# Side-chain replacements in a minibinder against a Streptomyces ANTAR domain-containing protein

The target was an ANTAR domain-containing protein from Streptomyces: MTSDTRCQAEELQNENAQLKETMRTHAVVDQAVGIILALGQLTPEEGRDVLDGVSETTGIKLRHVSELIVDWARTGQLCSDIRTALDHQLTQHAPPAPAGE

The starting minibinder was: GDDDDVEDKKIFNKLEKEMVKQFNKLIKAFEKKGKKEDADIMKFEKEILIDSFEFIEDLIENNPKIKIDLKNFMKYAETRFGYVMLEALAKLQ

Here is the predicted structure of the unmutated complex.
């Protein structure tokens, strides 16, 4: 294997790893949006806005907020700062409170 | 009410099973054509979707006081699966 061939193989392996990481990031964000949509009558765009809002208000990266939301579903545990931000964002996007709830 | 929740959960379970069935058909189709990378991508998409249904079940179990909108989740899951299906069928041509 020449040094050019080895360098090309390493570059291809690095690009493959980056693609897999990008796919995993999209997957966990989509999973978090799905959980948020189960919490209320939101469109997928609004659910993404909730997730973005939690990220912006807490300063935590979107991927990590998504992981915390997924972990919350699994365990029932979410730290109070993130839960407060989530509840705030859900209220901002909720329609006026319906009668009978 | 309680009746709506029970019926929604039955539809939820049926939807998950149907999507798994369709993923398995796509995986087999890619494998028959020797498209192992596309089959592996479908296995990944299948895993992500099944995990999403499990997360919703866990959410219900761990948060009994939260009202859960299964219909909204299912609509989103169906839409995401639809895009996966269309892309896979185009690659199988």
């Amino acid at each position: 294997m020449t040094s050019d061939t080895r360098c090309q193989a390493e570059e291809l392996q690095n690009e493959n790893a980056q693609l897999k990481e990008t796919m995993r990031t999209h997957a966990v964000v989509d999973q978090a949006v799905g959980i948020i949509l189960a919490l209320g009558q939101l469109t997928p765009e609004e659910g993404r806005d909730v997730l973005d809002g939690v990220s912006e208000t807490t300063g935590i990266k979107l991927r990590h907020v998504s992981e915390l939301i997924v972990d919350w579903a699994r365990t029932g545990q979410l730290c109070s700062d993130i839960r407060t931000a989530l509840d705030h964002q859900l209220t901002q996007h909720a329609p006026p409170a319906p009668a009978g709830e | 009410g309680d009746d709506d929740d029970v019926e929604d959960k039955k539809i939820f379970n049926k939807l998950e099973k149907e999507m798994v069935k369709q993923f398995n058909k796509l995986i087999k189709a890619f494998e028959k054509k020797g498209k192992k990378e596309d089959a592996d991508i479908m296995k990944f998409e299948k895993e992500i979707l099944i995990d999403s249904f499990e997360f919703i079940e866990d959410l219900i179990e761990n948060n009994p006081k939260i009202k859960i909108d299964l219909k909204n989740f299912m609509k989103y899951a169906e839409t995401r699966f639809g895009y996966v299906m269309l892309e896979a069928l185009a690659k199988l041509q």

All structures and binding effects described here were computed, and none was measured.

## The binder's second helix and its neighbors

The first variant was I48H/F55W/N62W. Binder Ile48 had touched target Ala27 and Gln31, and binder Phe55 had covered target Gln31, Ile35, Val70 and Arg74. Binder Asn62 had hydrogen-bonded to the target backbone at Ala73 and Arg74.

Predicted binding was far weaker, so the starting design remained the current lead. No reliable pose emerged. The bulkier rings may have been hard to accommodate, but there were no contacts to confirm this.

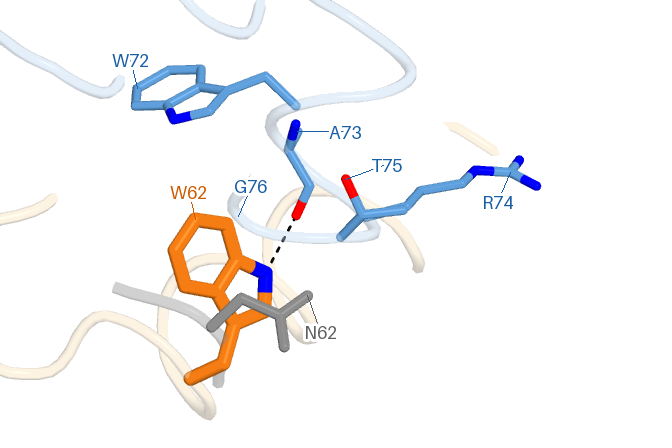
N62W beside target Trp72 through Gly76, with the old side chain gray, the new one orange and target residues blue. The close-ups each come from a single predicted structure, whose polar contacts are dashed; the text follows the consensus of the predictions, so the two can differ.

In I41V/F73M, the replaced binder residues were Ile41, which had grazed target Met23, and Phe73, which had rested on target Gly34. This variant scored far below the current lead.

Val41 packed against target Met23, while Met73 met target Ala38 instead of Gly34, and binder Asn62, Asn63 and Asn72 lost contacts. Glycine leaves a shallow patch on a helix, which a flat ring probably covered better than a flexible chain.

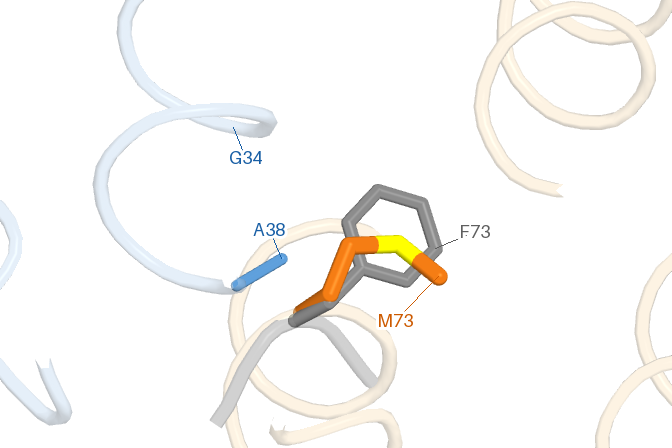
F73M with target Gly34 and Ala38.

I48N/N63H/I66R changed binder Ile48, which had lain against target Ala27 and Gln31, and loop residues Asn63 and Ile66, both against target Trp72. The modelled interaction got stronger, and this variant became the current lead.

Asn48 kept the contact with target Ala27. His63 hydrogen-bonded to the backbone of target Trp72 and also touched Ala73 and Gly76. Arg66 stayed on target Trp72 and formed a salt bridge with Asp87, despite the nearby positive charge of target Arg83. Binder Leu59 shifted from target Trp72 to Ile35 and Leu39. A better-anchored loop plausibly contributed, although no replacement was tested alone.

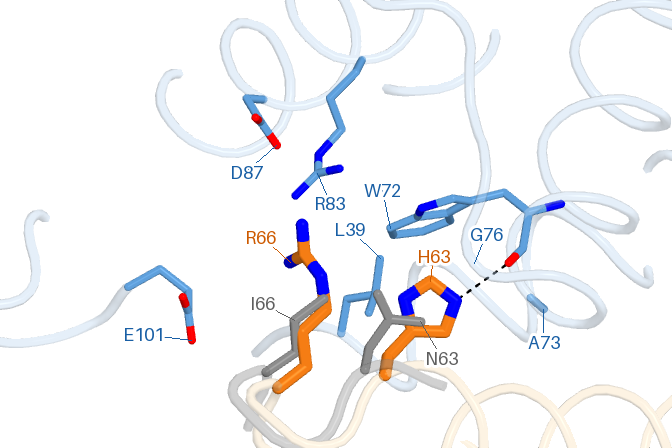
I66R and N63H among target residues including Trp72, Ala73, Arg83 and Asp87.

## The third helix and the target's loop

F55W/N72S altered binder Phe55, on the target patch around Ile35, and binder Asn72, which had hydrogen-bonded to the target backbone at Leu37, Gly40 and Leu42. The pair was expected to reduce affinity greatly.

Trp55 preserved the old packing and added a hydrogen bond to target Gln31. Ser72 still touched target Leu37, but the backbone bonds were gone. Their loss was the likelier cause, since a short hydroxyl side chain cannot bridge backbone groups as an amide can.

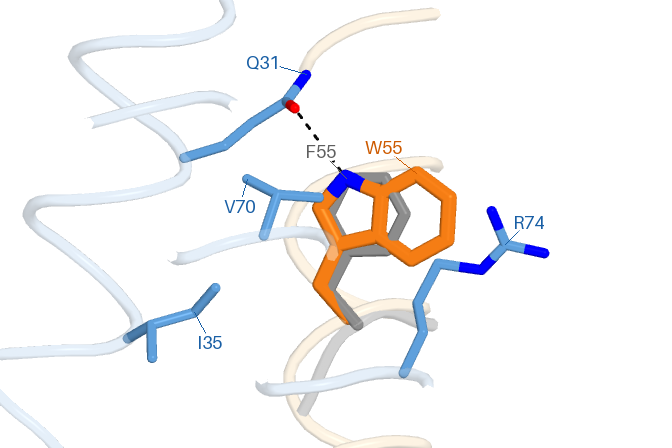
F55W with target Gln31, Ile35, Val70 and Arg74.

N72Q/F73Y lengthened that same backbone-binding amide and added a hydroxyl to binder Phe73, the ring over target Gly34. Predicted binding became much weaker.

The complex could not be modelled with confidence. Glutamine may have overshot the target's loop, or the hydroxyl may have fitted poorly against the target's helix.

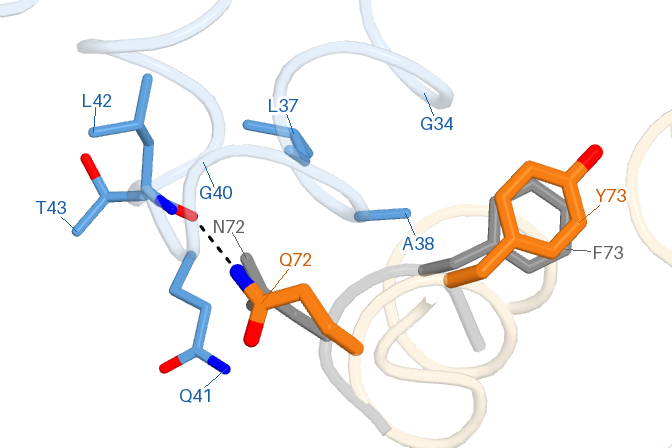
N72Q and F73Y near target Gly34, Leu37, Gly40 and Leu42.

## Along the second helix

F44H/K67F replaced binder Phe44, which had packed against target Met23, Arg24 and Ala27, and binder Lys67, which had only brushed target Ala38 and Leu39. The variant scored far below the current lead.

Its placement on the target was uncertain. A smaller, more polar ring at binder position 44 might have covered the patch less well, though the loop replacement could also have been responsible.

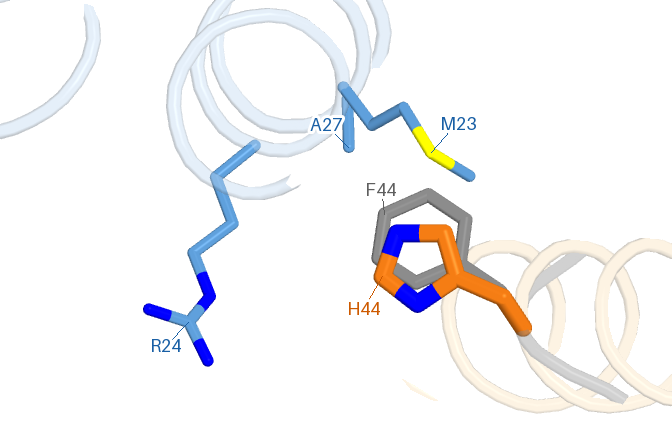
F44H, with the variant laid onto the earlier design's pose, beside target Met23, Arg24 and Ala27.

F44Y/D58S/R66A changed the same phenylalanine, along with binder Asp58, which had touched target Arg74, and binder Arg66, the partner of target Trp72 and Asp87. Together they were expected to hurt binding badly.

Tyr44 retained only target Met23, Ser58 hardly reached the target, and Ala66 gave up both the packing and the salt bridge. Binder Tyr76 gained a hydrogen bond to the backbone of target Asp30, apparently too little to offset these scattered losses.

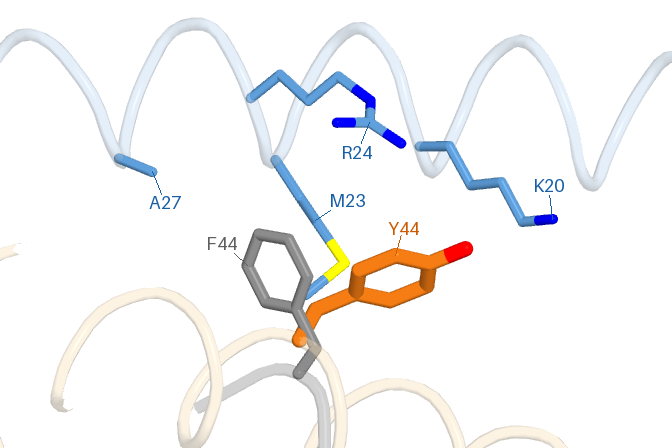
F44Y with target Lys20, Met23, Arg24 and Ala27.

Next came F55L/I56S/R66H. Binder Phe55 and Ile56 had both contacted target Ile35, while binder Arg66 had paired with target Asp87. The modelled interaction got much weaker.

Leu55 kept target Gln31, Val70 and Arg74 but missed Ile35, and Ser56 made no lasting contact. His66 lay against target Leu39 without a salt bridge. Reduced cover for the target's hydrophobic Ile35 was probably part of the cost.

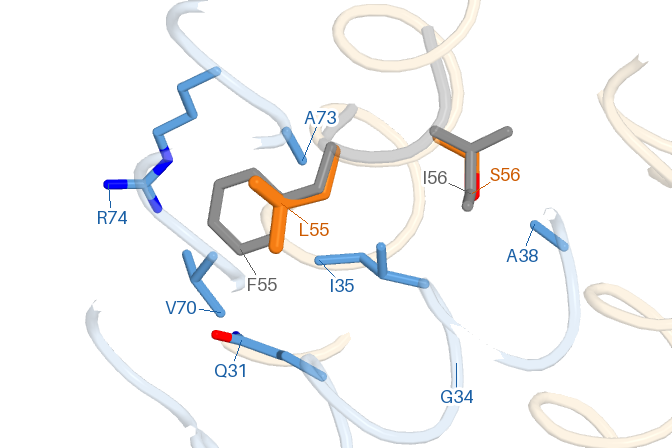
F55L and I56S around target Gln31, Ile35, Val70 and Arg74.

F55N/Y76F replaced binder Phe55, which had spanned target Gln31, Ile35, Val70 and Arg74, and third-helix Tyr76, which had sat on target Val33, Gly34, Leu37 and Pro44. Predicted binding was stronger, and both replacements joined the current lead.

Asn55 hydrogen-bonded to target Gln31 while still touching Ile35. Phe76 kept the tyrosine's packing, and binder His63 gained a bond to the backbone of target Ala73. An amide partner for the glutamine, a less polar ring on the nonpolar patch, or both could explain the gain.

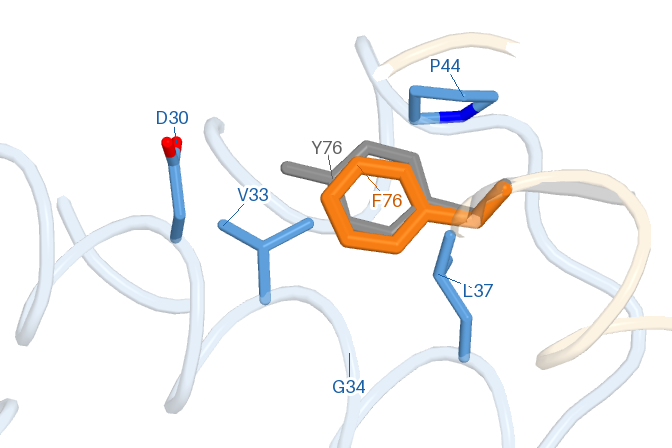
Y76F with target Asp30, Val33, Gly34, Leu37 and Pro44.

## The nonpolar center and its polar edges

I56L/F73L/F76L put leucine in place of binder Ile56, on target Ile35, and of both binder rings around target Gly34. These replacements were expected to reduce affinity sharply.

No dependable pose was found. Because every position stayed hydrophobic, the result suggested that side-chain size and shape mattered here too.

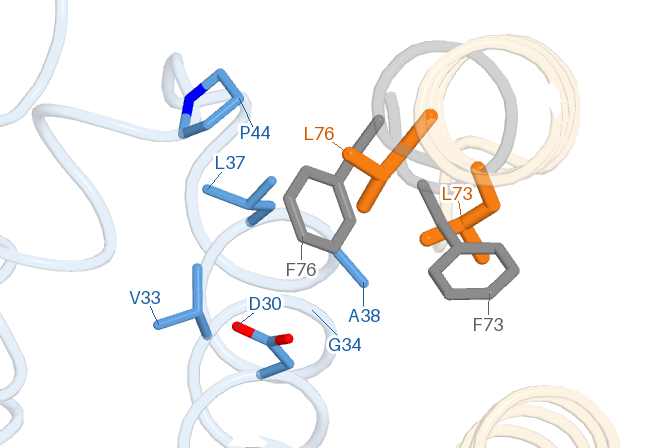
F76L and F73L near target Val33, Gly34, Leu37 and Pro44.

D3E/N62I/R66I involved binder Asp3, which had no steady partner, Asn62, bonded to the backbone of target Arg74, and Arg66, against target Trp72 and Asp87. Predicted binding was essentially unchanged, and the current lead was kept.

Ile62 touched target Thr75, and Ile66 packed against target Leu39 and Trp72. Binder Glu54 formed a salt bridge with target Arg74, and binder Leu59 regained target Trp72. These gains seemed to balance the lost polar contacts.

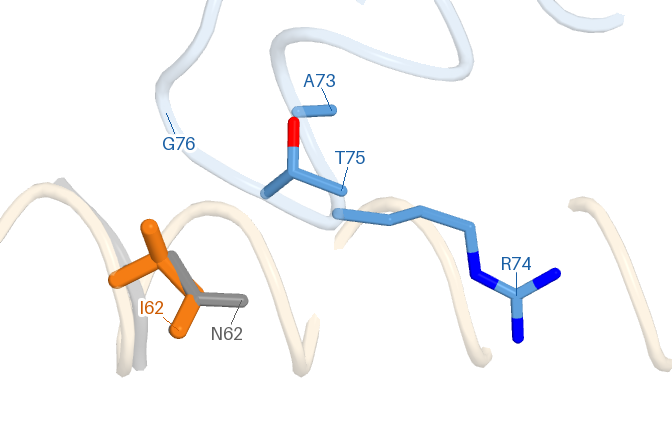
N62I with target Ala73, Arg74, Thr75 and Gly76.

In D40E/F76W/R80K, binder Asp40 had made no stable contact, Phe76 had covered the patch around target Leu37, and Arg80 had formed a salt bridge with target Asp30. The variant scored about level with the current lead and was not carried forward.

Glu40 remained unengaged, Trp76 kept the patch and reached target Asp30, and Lys80 preserved the salt bridge. Binder Asn48 also gained a hydrogen bond to that aspartate. Retaining an aromatic ring and a positive charge was apparently sufficient.

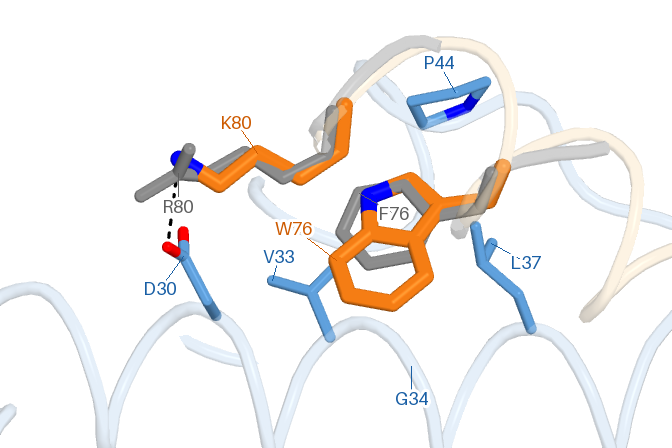
F76W and R80K with target Asp30, Val33, Gly34, Leu37 and Pro44.

I41S/N48Y changed binder Ile41, by now packed against target Met23, and binder Asn48, which in this lead touched target Ala27 and hydrogen-bonded to Gln31. The modelled interaction got weaker.

Ser41 scarcely reached the methionine. Tyr48 spread over target Ala27, Asp30 and Gln31, but neither it nor binder Asn55 hydrogen-bonded to the glutamine. Broader packing may have been a poor trade for those bonds.

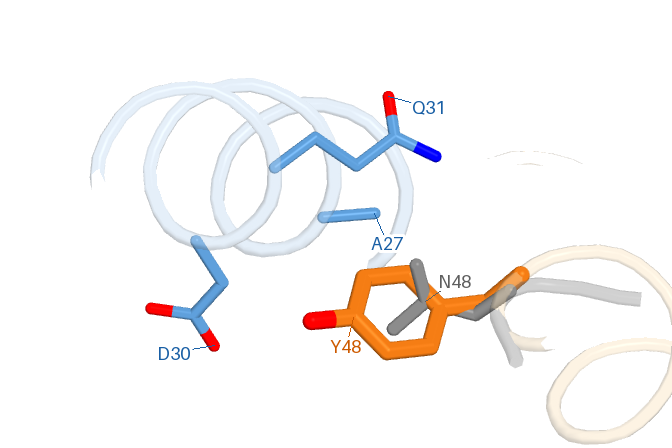
N48Y with target Ala27, Asp30 and Gln31.

## Backbone contacts and the target's Gly34

N62D/N72H/F73Y replaced binder Asn62 and Asn72, which had bonded to the target backbone at Arg74 and around Gly40 respectively, and binder Phe73, over target Gly34. Predicted binding was far weaker.

Asp62 touched target Arg74 and His72 touched target Gln41 and Leu42, both without the old hydrogen bonds. Tyr73 stayed on the glycine, while binder Arg66 came near the like-charged target Arg83. As with serine at binder position 72, losing the bonds to the target's loop was a likely cause.

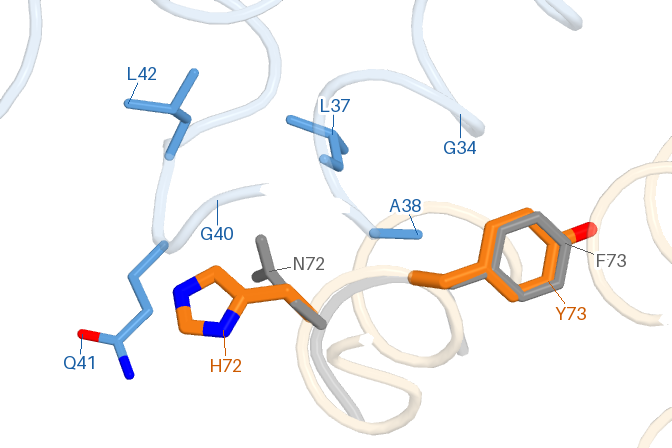
N72H and F73Y near target Gly34, Leu37, Gln41 and Leu42.

F44L/E54Q/F73L altered binder Phe44, on target Met23, Arg24 and Ala27, binder Glu54, which lacked a steady partner, and binder Phe73, on target Gly34. The combination was expected to hurt binding considerably.

Leu44 contacted target Lys20 and Met23, leaving Arg24 and Ala27, while Leu73 still reached the glycine. Binder His63 lost its hold on target Ala73, as did binder Arg66 on target Trp72. The smaller side chains may have changed how the whole binder was seated.

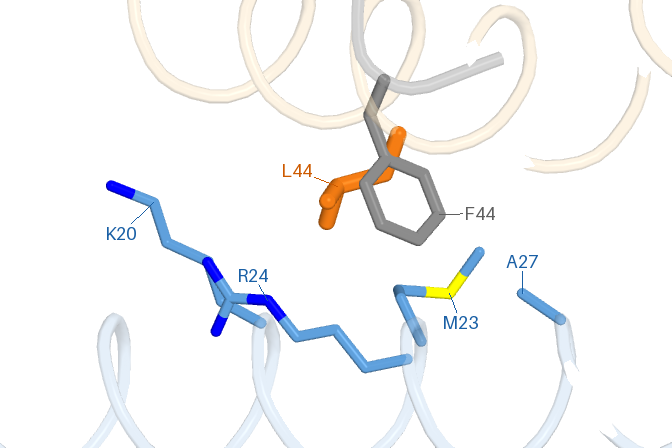
F44L with target Lys20, Met23, Arg24 and Ala27.

D69E/F73Y combined replacements at binder Asp69, whose backbone had hydrogen-bonded to that of target Ala38, and binder Phe73, on target Gly34. It scored far below the current lead.

The pose was too uncertain for contacts to explain this. Tyr73 had now appeared in several variants with much weaker predicted binding, which cast suspicion on its hydroxyl without isolating it.

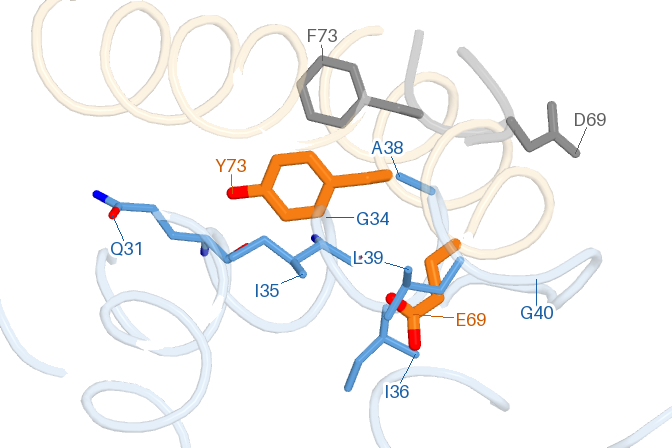
D69E and F73Y, with the variant laid onto the earlier design's pose, near target Gly34, Ile35 and Ala38.

F44E/K67S/F73L removed the binder rings that had rested around target Met23 and Gly34, along with binder Lys67, which had skimmed target Ala38 and Leu39. The modelled interaction got much weaker.

Again no trustworthy pose resulted. Glutamate might seem a natural partner for target Arg24, but the phenylalanine had supplied nonpolar packing, which a carboxylate probably could not replace.

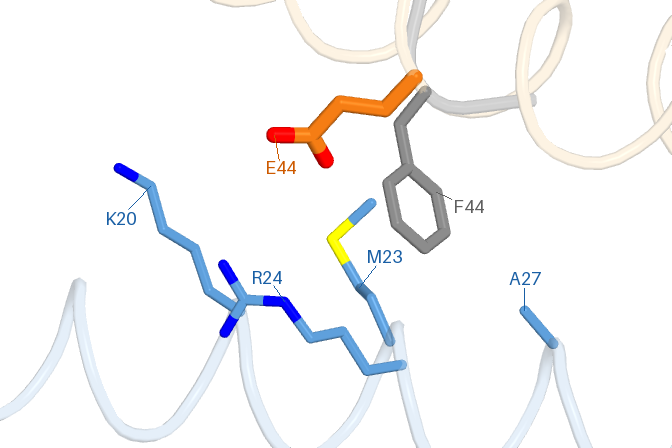
F44E, with the variant laid onto the earlier design's pose, beside target Lys20, Met23, Arg24 and Ala27.

## Around the target's Gln31 and Ile35

N55D/D69T changed binder Asn55, which had bonded to target Gln31 and touched Ile35, and binder Asp69, the backbone partner of target Ala38. The pair was expected to reduce affinity greatly.

Asp55 only grazed target Arg74, and Thr69 had no lasting contact. Binder His63 and Asn72 lost their bonds to target Ala73 and Leu37, respectively. A charge beside nonpolar surface, or a branched residue reshaping the binder's loop, could have unsettled the interface.

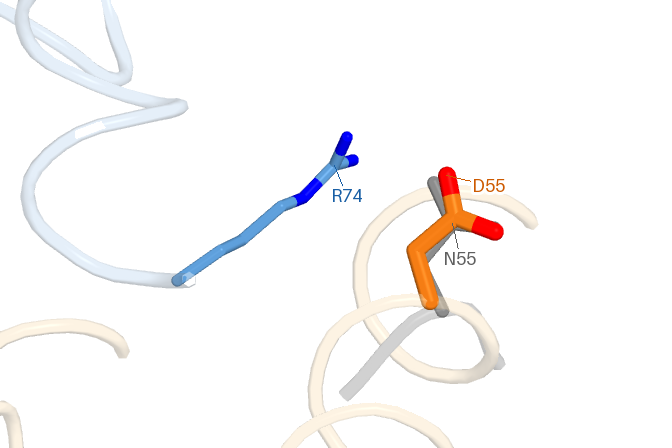
N55D, with the old binder laid onto the new pose, beside target Arg74.

E54Q/N55G/I56G replaced the binder's unengaged Glu54, together with Asn55, bonded to target Gln31, and Ile56, against target Ile35. Predicted binding was much weaker.

Gln54 found no partner, Gly55 made only glancing contact, and Gly56 made none that lasted. New contacts from binder Asp58 and Asn62 to target Ala73 did not compensate. Besides removing side-chain contacts, adjacent glycines probably loosened the helix.

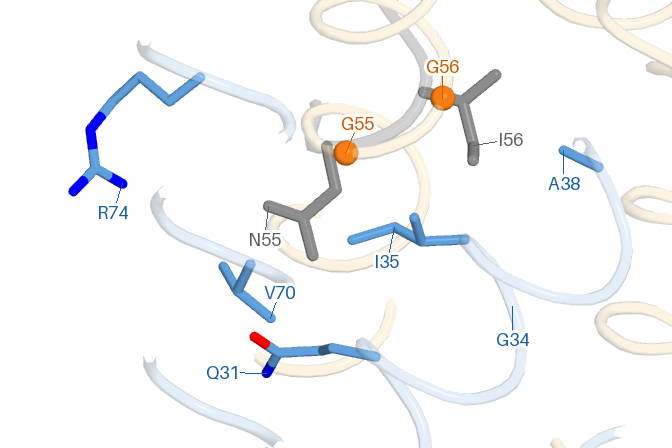
N55G and I56G with target residues including Gln31, Ile35 and Val70.

## The whole interface

The best design carried I48N/F55N/N63H/I66R/Y76F and scored far above the start, with a confidently modelled interface. Its sequence was: GDDDDVEDKKIFNKLEKEMVKQFNKLIKAFEKKGKKEDADIMKFEKENLIDSFENIEDLIENHPKRKIDLKNFMKFAETRFGYVMLEALAKLQ

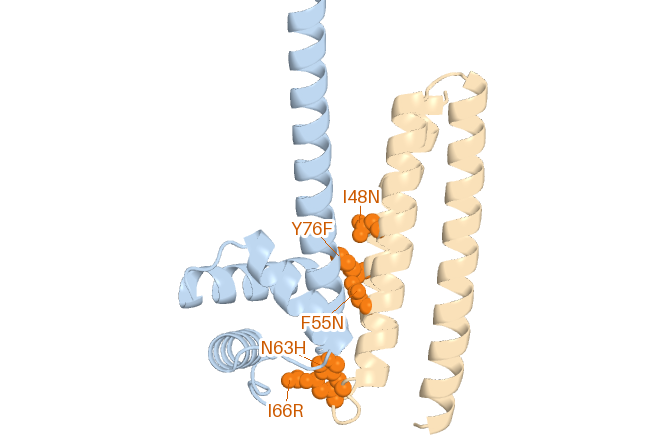
The final complex, with the target pale blue, the binder pale orange and side chains that differ from the start as orange spheres.

The predictions favored aromatic binder residues along the target's helix: Phe44 on target Met23, Arg24 and Ala27, Phe73 over target Gly34, and phenylalanine or tryptophan at 76 against target Val33, Leu37 and Pro44. Hydrophobic binder Ile56 and Leu59 covered target Ile35.

Among polar contacts, they favored binder Asn48 and Asn55 beside target Gln31, binder His63 and Asn72 against the target backbone, and arginine or lysine at 80 facing target Asp30. Binder Asp69 was best left in place, whereas positions 62 and 66 tolerated a joint change to isoleucine.

The predictions disfavored every variant that replaced binder Phe44, Ile56, Asp69, Asn72 or Phe73, even conservatively, as well as those with rings at 48 or with tryptophan, leucine, aspartate or glycine at 55. Because replacements always came in groups, each of these preferences remained an inference.